# Reading an Acidic Groove: Substitutions in a Small Helical Binder

The surface at issue is a stretch of helix that runs into a short loop. Acidic side chains line the helix, nonpolar ones sit between them, and the loop ends in another acid. It belongs to a Rubisco LSMT substrate-binding domain-containing protein from *Aphanomyces*, and the binder set against it is a 68-residue minibinder.

Target sequence: MVHYAVAGCVDHSDFTICERLLDIMSTALPDITVEKEPVSHERWQNRVLELAQLHGFSPIGKRDLKIAQVLVWRVGRLVAHRAEEFELYVVETYGLALDLDKVQVEAYTQANARALAGDGTDKDSKQSITEKTIID

Starting binder sequence: MSEEERLKYLKQAIWYYKSALRYGYSEEFKALAFRFIRAVGSGKASLEEAIAFNRRLFEALQEEKRRR

A model of the two together, with the target as the first chain:
């Protein structure tokens, strides 16, 4: 059983790409579990610092933390802080790759951002349903 | 394409991409290599498409070497 966690700025495609890759991974490999934390743009920089300190593991410097839009980790070990970095990791480790084009990534990013905004207060979240996430 | 063929071309695609990182090839070459990785890794590429990608990258690699 291998557990991955992802947190990211919900407005940024890096989070969408990593989220999709983790879904592909957990679907193809039943022993993989995934924890996801979409974060609003406003709270993301604070959350990055909290996560880096909480897990006590970061090979990246302060500049990399300031520009990171996503963090993917397992068992207190940072796996990636950029979507491209995670994509390479996934293909090398599991032989799996992103199956979305740029338009699809942008559409999913907007859907994720709307869902988070609706979850926060009074927005109706039913219209952002995820049943159409089939890629093929 | 068979899984064996997919993994063969995937390994080749990764090699092109890592070569671009190691030797500082152009952004155009690096992007082409990454597209090859995605096409084969996602399972969307046919054998014919993988062969075409590989040929394009081989030719682009020779051009990168000439520019140096």
């Amino acid at each position: 059983m291998v557990h991955y966690a992802v947190a990211g700025c919900v407005d940024h495609s890096d989070f969408t790409i990593c989220e999709r890759l983790l879904d592909i991974m957990s679907t193809a490999l039943p022993d993989i579990t995934v924890e996801k934390e979409p974060v609003s743009h406003e709270r993301w920089q604070n959350r990055v610092l909290e996560l880096a300190q909480l897990h006590g593991f970061s090979p990246i410097g302060k500049r990399d933390l300031k520009i990171a839009q996503v963090l993917v980790w397992r068992v207190g070990r940072l796996v990636a802080h950029r979507a491209e970095e995670f994509e390479l990791y996934v293909v090398e480790t599991y032989g799996l790759a992103l199956d979305l084009d740029k338009v699809q990534v942008e559409a999913y990013t907007q859907a994720n951002a709307r869902a988070l905004a609706g979850d926060g207060t009074d927005k109706d979240s039913k219209q952002s349903i995820t049943e159409k996430t089939i890629i093929d | 394409m068979s899984e064996e063929e997919r993994l063969k071309y995937l390994k080749q695609a990764i090699w092109y991409y890592k070569s671009a990182l190691r030797y500082g090839y152009s952004e155009e070459f690096k992007a082409l290599a990454f597209r090859f990785i995605r096409a084969v890794g996602s399972g969307k590429a046919s054998l014919e498409e993988a062969i075409a990608f590989n040929r394009r990258l081989f030719e682009a690699l020779q051009e990168e070497k000439r520019r140096r």

On the target, the helix contributes E84, E87, L88, V91 and E92, and the loop runs from G95 through L96, A97 and L98 to D99. The binder covers them with two helices and the loop that follows. In the starting model, binder helix 1 supplies R6, L10, I14, Y17 and K18, helix 2 supplies F34, I37, R38 and S42, and the loop supplies K44.

Every structure and every binding result described here was computed, and none was measured at the bench. In each round, substitutions were made in the parent sequence, the best design so far by prediction. A variant became the new parent only if it was predicted to bind better.

## Round 1: K18→H

K18, on helix 1 of the binder, formed a salt bridge with the target's E92. The substitution put histidine there. K18→H: a worse binder, by prediction, so the parent sequence kept its lysine. H18 could not be placed with confidence in the model. Histidine is mostly uncharged at neutral pH, which probably makes it a weaker partner for an acid.

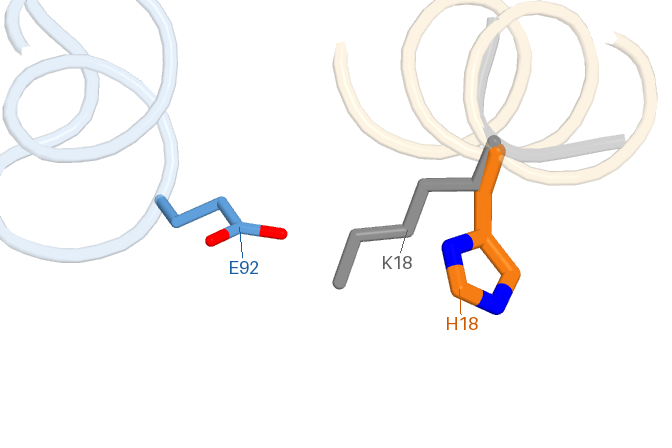
Close-up of K18→H laid onto the earlier design's pose, with the old side chain gray, the new one orange and target residue E92 blue. Throughout, dashed lines are the polar contacts of just the one model drawn; the discussion ignores those that don't recur across predictions.

## Round 2: K44→S

K44, in the loop after helix 2, hydrogen-bonded to the backbone of the target's D99 and also lay against that residue. Serine took its place. The binder with K44→S was predicted to bind the target less avidly than the parent sequence, which stood. No reliable position emerged for S44. Serine is short and uncharged, so it likely could not replace lysine's reach or its attraction to an acid.

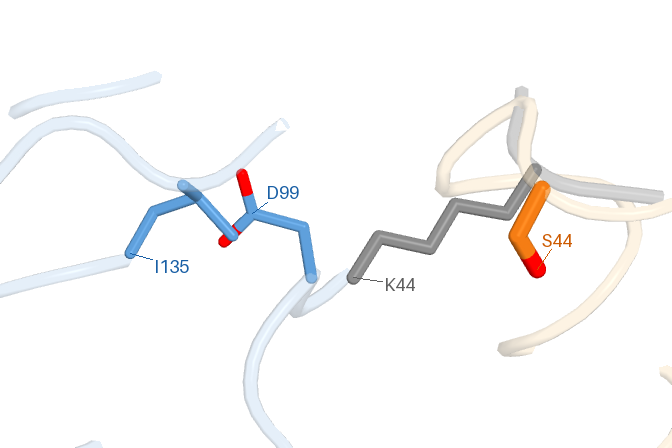
Close-up of K44→S laid onto the earlier design's pose, with target residues D99 and I135 drawn.

## Round 3: L10→Q with R38→M

Two binder residues changed together. L10 rested on V91 and G95 of the target, while R38, on helix 2, made a salt bridge with E87. The double variant was set against the parent sequence, and its predicted binding was found to be far inferior; neither substitution was kept. Neither new side chain settled convincingly in the model. One change put a polar group on a nonpolar patch and the other removed a positive charge facing an acid, but this round cannot divide the loss between them.

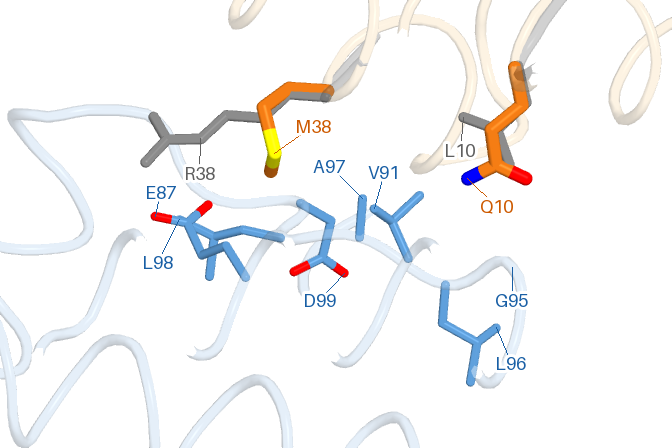
Close-up of R38→M and L10→Q laid onto the earlier design's pose, with target residues E87, V91, G95, L96, A97, L98 and D99 drawn.

## Round 4: Y17→E

Y17, on helix 1, hydrogen-bonded to the target's E84 and lay against L88. Glutamate replaced it. Engineered into the parent sequence, the Y17→E mutation was predicted to loosen binding to the target, and tyrosine stayed. E17 had no dependable placement. A negative charge brought near E84 would probably be repelled, and the aromatic ring was gone as well.

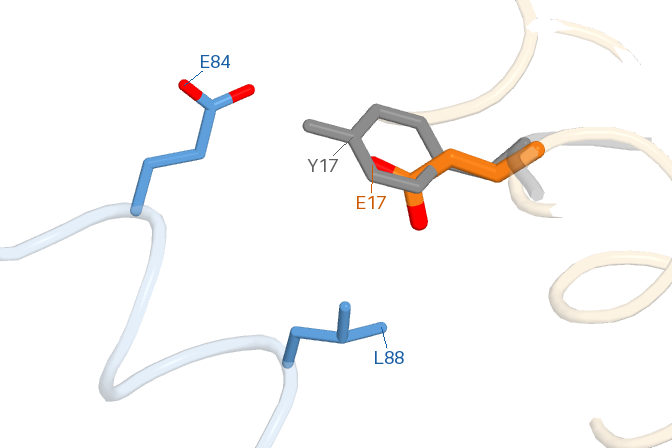
Close-up of Y17→E laid onto the earlier design's pose, with target residues E84 and L88 drawn.

## Round 5: I14→V

I14, on helix 1, touched the target's V91 and E92. Valine is also nonpolar, but one carbon smaller. I14→V: a better binder, by prediction, and V14 was carried into the parent sequence. The model showed V14 against E92 but no longer against V91. The contacts therefore do not explain the gain; at most, they show that a slightly smaller nonpolar residue was tolerated here.

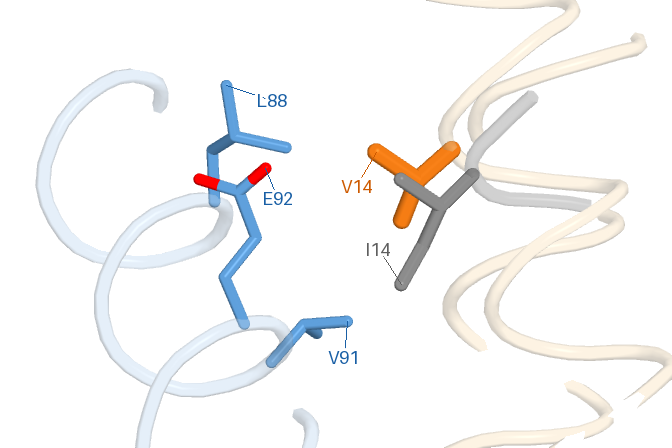
Close-up of I14→V, with target residues L88, V91 and E92 drawn.

## Round 6: L10→M

L10 still covered V91 and G95 of the target. Methionine, another nonpolar residue, was tried in its place. The binder with L10→M was predicted to bind the target less avidly than the parent sequence, so leucine remained. M10 touched the same two target residues, and the contacts give no reason for the loss. Methionine's more flexible chain may have cost something on settling.

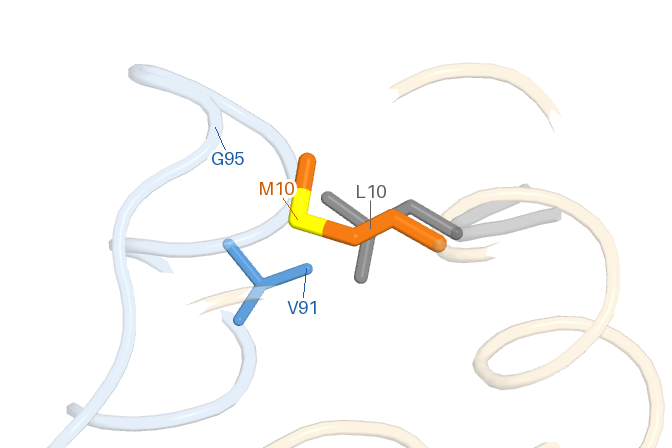
Close-up of L10→M, with target residues V91 and G95 drawn.

## Round 7: R6→K

R6, near the start of helix 1, hydrogen-bonded to the backbone of the target's G95. Lysine keeps the positive charge but has a different head group. The R6→K variant was set against the parent sequence, and its predicted binding was found to be far inferior; R6 was retained. K6 made the same hydrogen bond in the model, and R38 even gained contact with the target's L98. The listed contacts leave the size of this loss unexplained, though positive charge alone was evidently not enough.

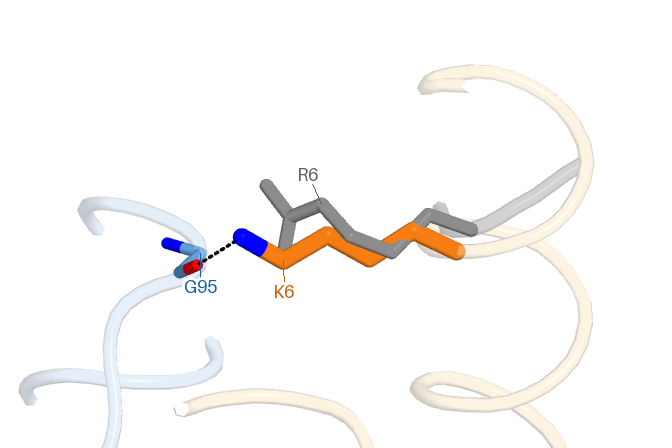
Close-up of R6→K, with target residue G95 drawn.

## Round 8: R38→M

This round made one of the round 3 substitutions on its own. R38 held its salt bridge with the target's E87. Engineered into the parent sequence, the R38→M mutation was predicted to loosen binding to the target greatly, and arginine stayed. M38 could not be positioned with confidence. Methionine is uncharged, so the attraction to E87 was probably lost. Removing R38 was thus costly by itself, whatever L10→Q had added earlier.

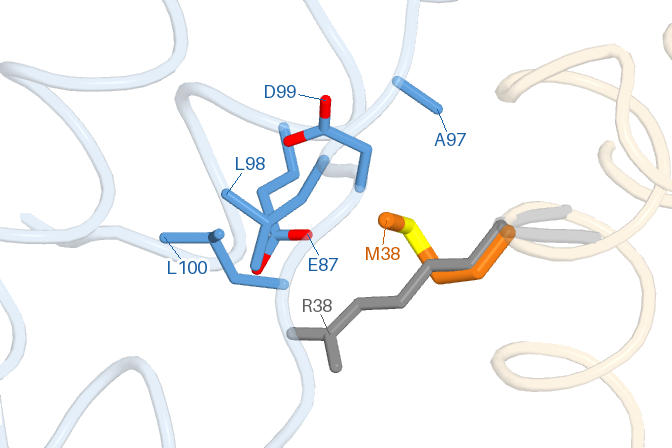
Close-up of R38→M laid onto the earlier design's pose, with target residues E87, A97, L98, D99 and L100 drawn.

## Round 9: L10→I with V14→E

Both residues lie on helix 1. L10 sat on the target's V91 and G95, and V14 on E92. L10→I with V14→E: a far worse binder, by prediction, and the parent sequence was unchanged. Neither I10 nor E14 found a trustworthy position. Glutamate at 14 would likely be repelled by E92, but because isoleucine arrived with it, the loss cannot be assigned to either.

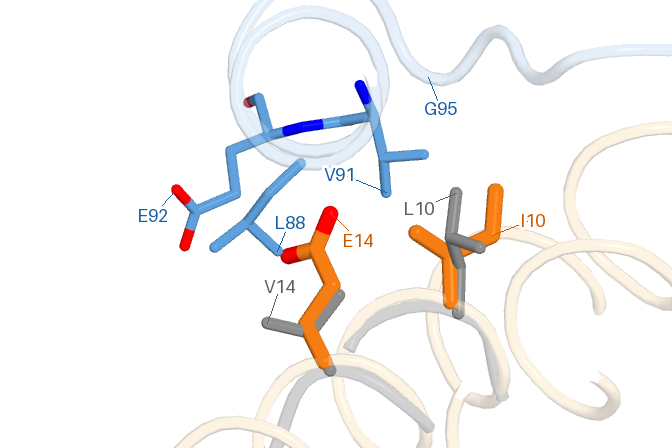
Close-up of V14→E and L10→I laid onto the earlier design's pose, with target residues L88, V91, E92 and G95 drawn.

## Round 10: L10→E

Here position 10 changed alone, from the leucine that covered V91 and G95 to glutamate. The binder with L10→E was predicted to bind the target far less avidly than the parent sequence, which kept L10. No confident placement was found for E10. A charged side chain is a poor match for nonpolar V91, and the acidic surroundings probably made matters worse.

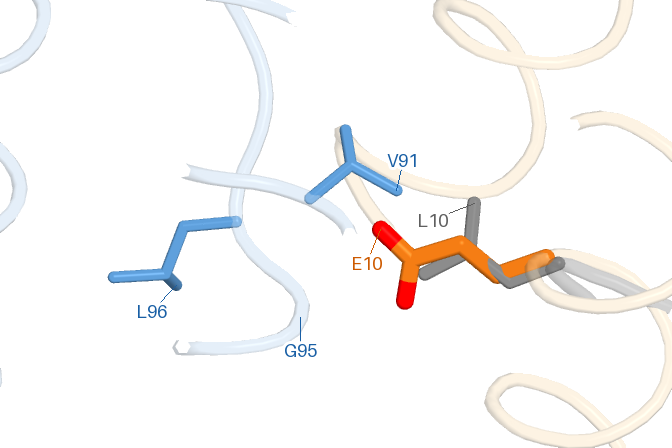
Close-up of L10→E laid onto the earlier design's pose, with target residues V91, G95 and L96 drawn.

## Round 11: K30→R with R68→Q

K30, on helix 2, and R68, at the binder's far end, both lacked a steady contact with the target. The double variant was set against the parent sequence, and its predicted binding was found to be superior; both substitutions were carried forward. R30 now made a slight contact with the target's E84, while Q68 still touched nothing steadily. Arginine near an acid is a plausible source of the gain, but the two changes were not separated.

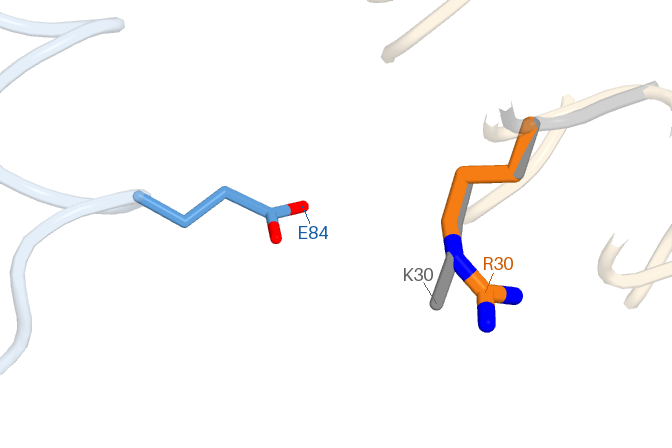
Close-up of K30→R, with target residue E84 drawn.

## Round 12: F34→L

F34, on helix 2, lay against the target's E84 and E87. Leucine is nonpolar too, but smaller and not aromatic. Engineered into the parent sequence, the F34→L mutation was predicted to tighten binding to the target, and L34 was carried forward. L34 kept both contacts. Around it, R30 formed a salt bridge with E84, V14 touched V91 and R38 reached L98, while Y17 no longer lay against E84. The smaller side chain may have given its neighbors room to engage.

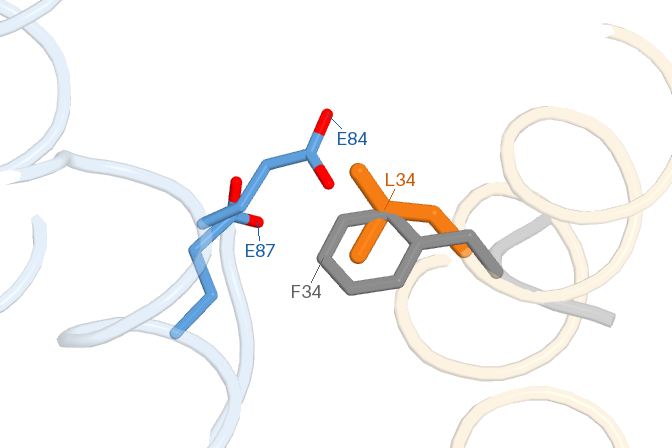
Close-up of F34→L, with target residues E84 and E87 drawn.

## Round 13: L34→N

The new L34, resting on E84 and E87 of the target, was exchanged for asparagine, which is similar in size but polar. L34→N: a far worse binder, by prediction, and leucine remained. N34 kept only a faint contact with E87. Since size hardly changed, the loss of nonpolar character is the likelier cause.

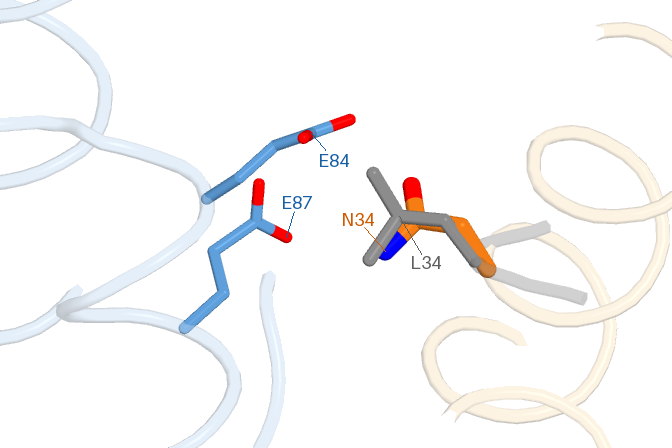
Close-up of L34→N, with target residues E84 and E87 drawn.

## Round 14: R6→H with S42→Y

R6 hydrogen-bonded to the backbone of the target's G95, and S42, late in helix 2, sat against D99. Both were replaced. The binder with R6→H and S42→Y was predicted to bind the target far less avidly than the parent sequence, and neither change was adopted. Both new side chains lacked a reliable placement. Histidine gives up most of arginine's charge and tyrosine is much bulkier than serine; either could have done the harm.

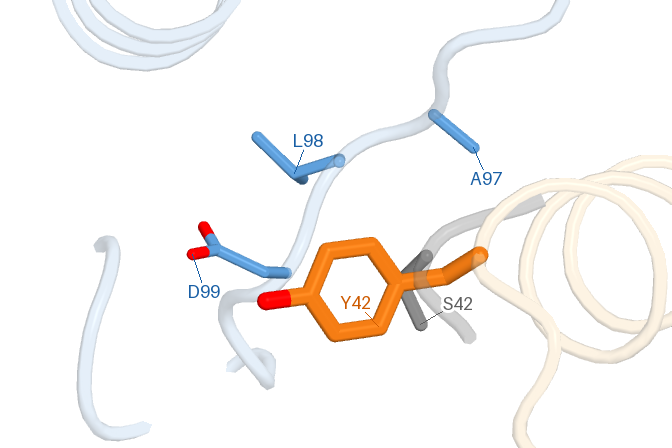
Close-up of S42→Y, with target residues A97, L98 and D99 drawn.

## Round 15: R30→Y

R30 held a salt bridge with the target's E84, and tyrosine was put in its place. The R30→Y variant was set against the parent sequence, and its predicted binding was found to be far inferior; R30 stayed. Y30 had no steady contact. K18 gained a touch on the target's L88, but K44 no longer lay against D99. Tyrosine carries no positive charge, so losing the attraction to E84 is the probable reason.

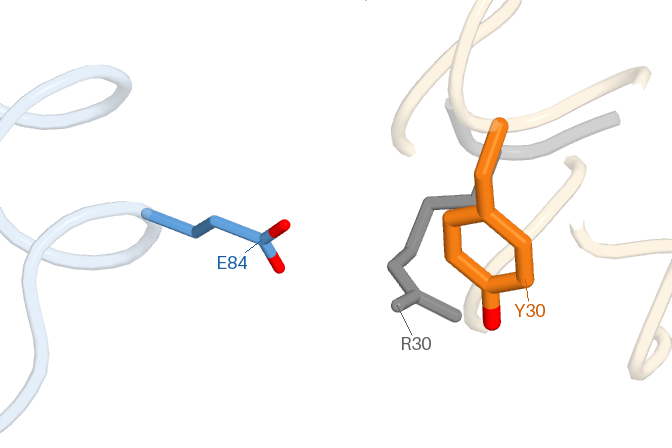
Close-up of R30→Y, with target residue E84 drawn.

## Round 16: S42→F

Position 42 now changed alone, from the serine beside the target's D99 to phenylalanine. Engineered into the parent sequence, the S42→F mutation was predicted to loosen binding to the target greatly, and serine was kept. F42 could not be placed with confidence. A large nonpolar ring probably suits neither the space nor the acid there.

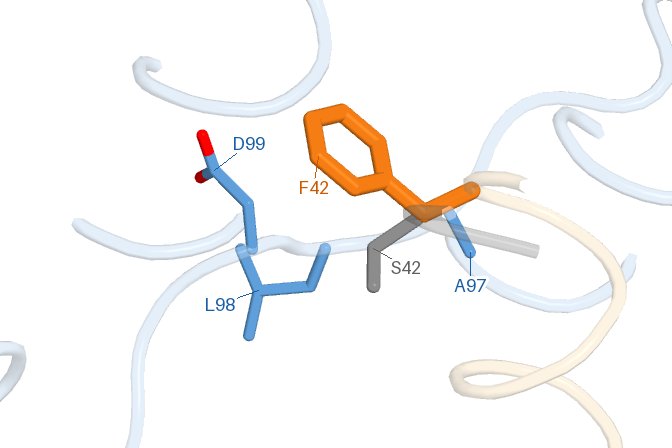
Close-up of S42→F, with target residues A97, L98 and D99 drawn.

## Round 17: K11→R with R38→E

K11, on helix 1, had no steady contact with the target. R38 formed a salt bridge with E87 and lay against L98. K11→R with R38→E: a far worse binder, by prediction, and the parent sequence stood. Neither new residue was confidently placed. Reversing the charge opposite E87 would be expected to cause repulsion, though K11→R was not tested apart from it.

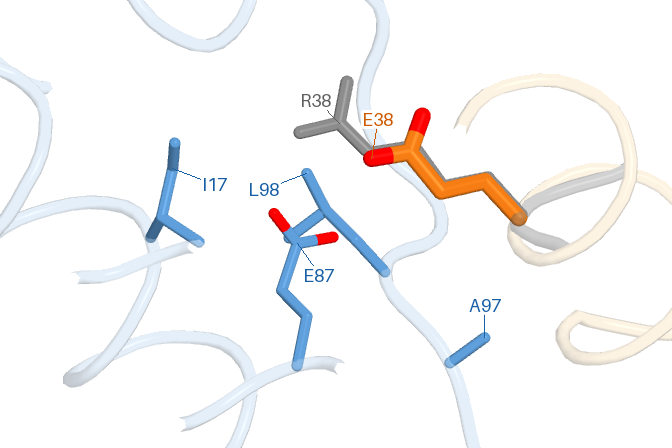
Close-up of R38→E laid onto the earlier design's pose, with target residues I17, E87, A97 and L98 drawn.

## Round 18: L34→E

L34, still in contact with the target's E84 and E87, was replaced by glutamate. The binder with L34→E was predicted to bind the target far less avidly than the parent sequence, so leucine stayed. E34 had no dependable position. A third acid beside two others most likely brought repulsion as well as the loss of a nonpolar surface.

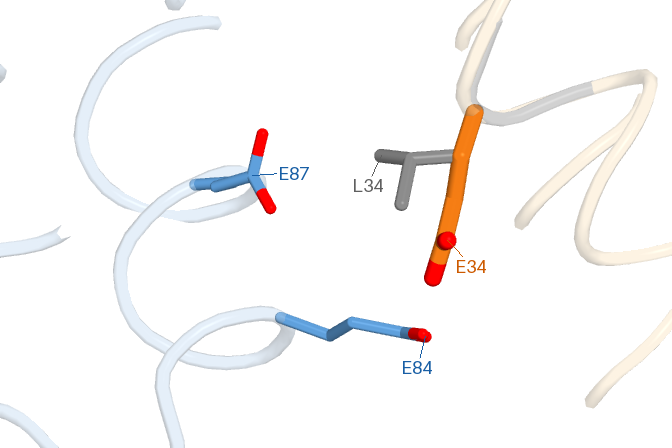
Close-up of L34→E laid onto the earlier design's pose, with target residues E84 and E87 drawn.

## The final design

The best design was the parent sequence that emerged from round 12, carrying I14→V, K30→R, F34→L and R68→Q. It was predicted to bind far better than the starting design, through a confidently modelled interface.

Final binder sequence: MSEEERLKYLKQAVWYYKSALRYGYSEEFRALALRFIRAVGSGKASLEEAIAFNRRLFEALQEEKRRQ

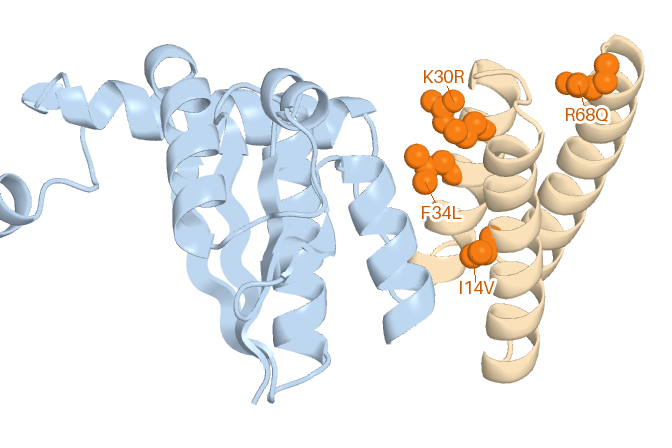
The whole final complex, with the target pale blue, the binder pale orange and the side chains that differ from the start shown as orange spheres.

## What this target wants from a binder

The predictions favor positive side chains facing the target's acids: K18 toward E92, R30 toward E84, R38 toward E87 and K44 at D99. Neutral replacements at 30 and 38 were predicted to be especially costly. Whether arginine beats lysine at 30 remains open, because K30→R came with R68→Q. At position 6, arginine was strongly favored over lysine, for reasons the contacts do not show.

Between the charges, the target favors nonpolar side chains of fitting shape. Leucine was preferred at 10 over methionine and glutamate, and at 34 over phenylalanine, asparagine and glutamate. Valine was preferred to isoleucine at 14. I37 also covers V91, but it was never varied. Y17 pairs a hydrogen bond to E84 with contact on L88, and glutamate was a poor substitute.

Position 42 favors a small residue: phenylalanine alone was strongly disfavored, and tyrosine fared badly alongside R6→H. Above all, the predictions advise against adding acids to this face. Glutamate lowered predicted binding on its own at 10, 17 and 34, and it was present in the failed pairs at 14 and 38, where its share of the loss is unproven.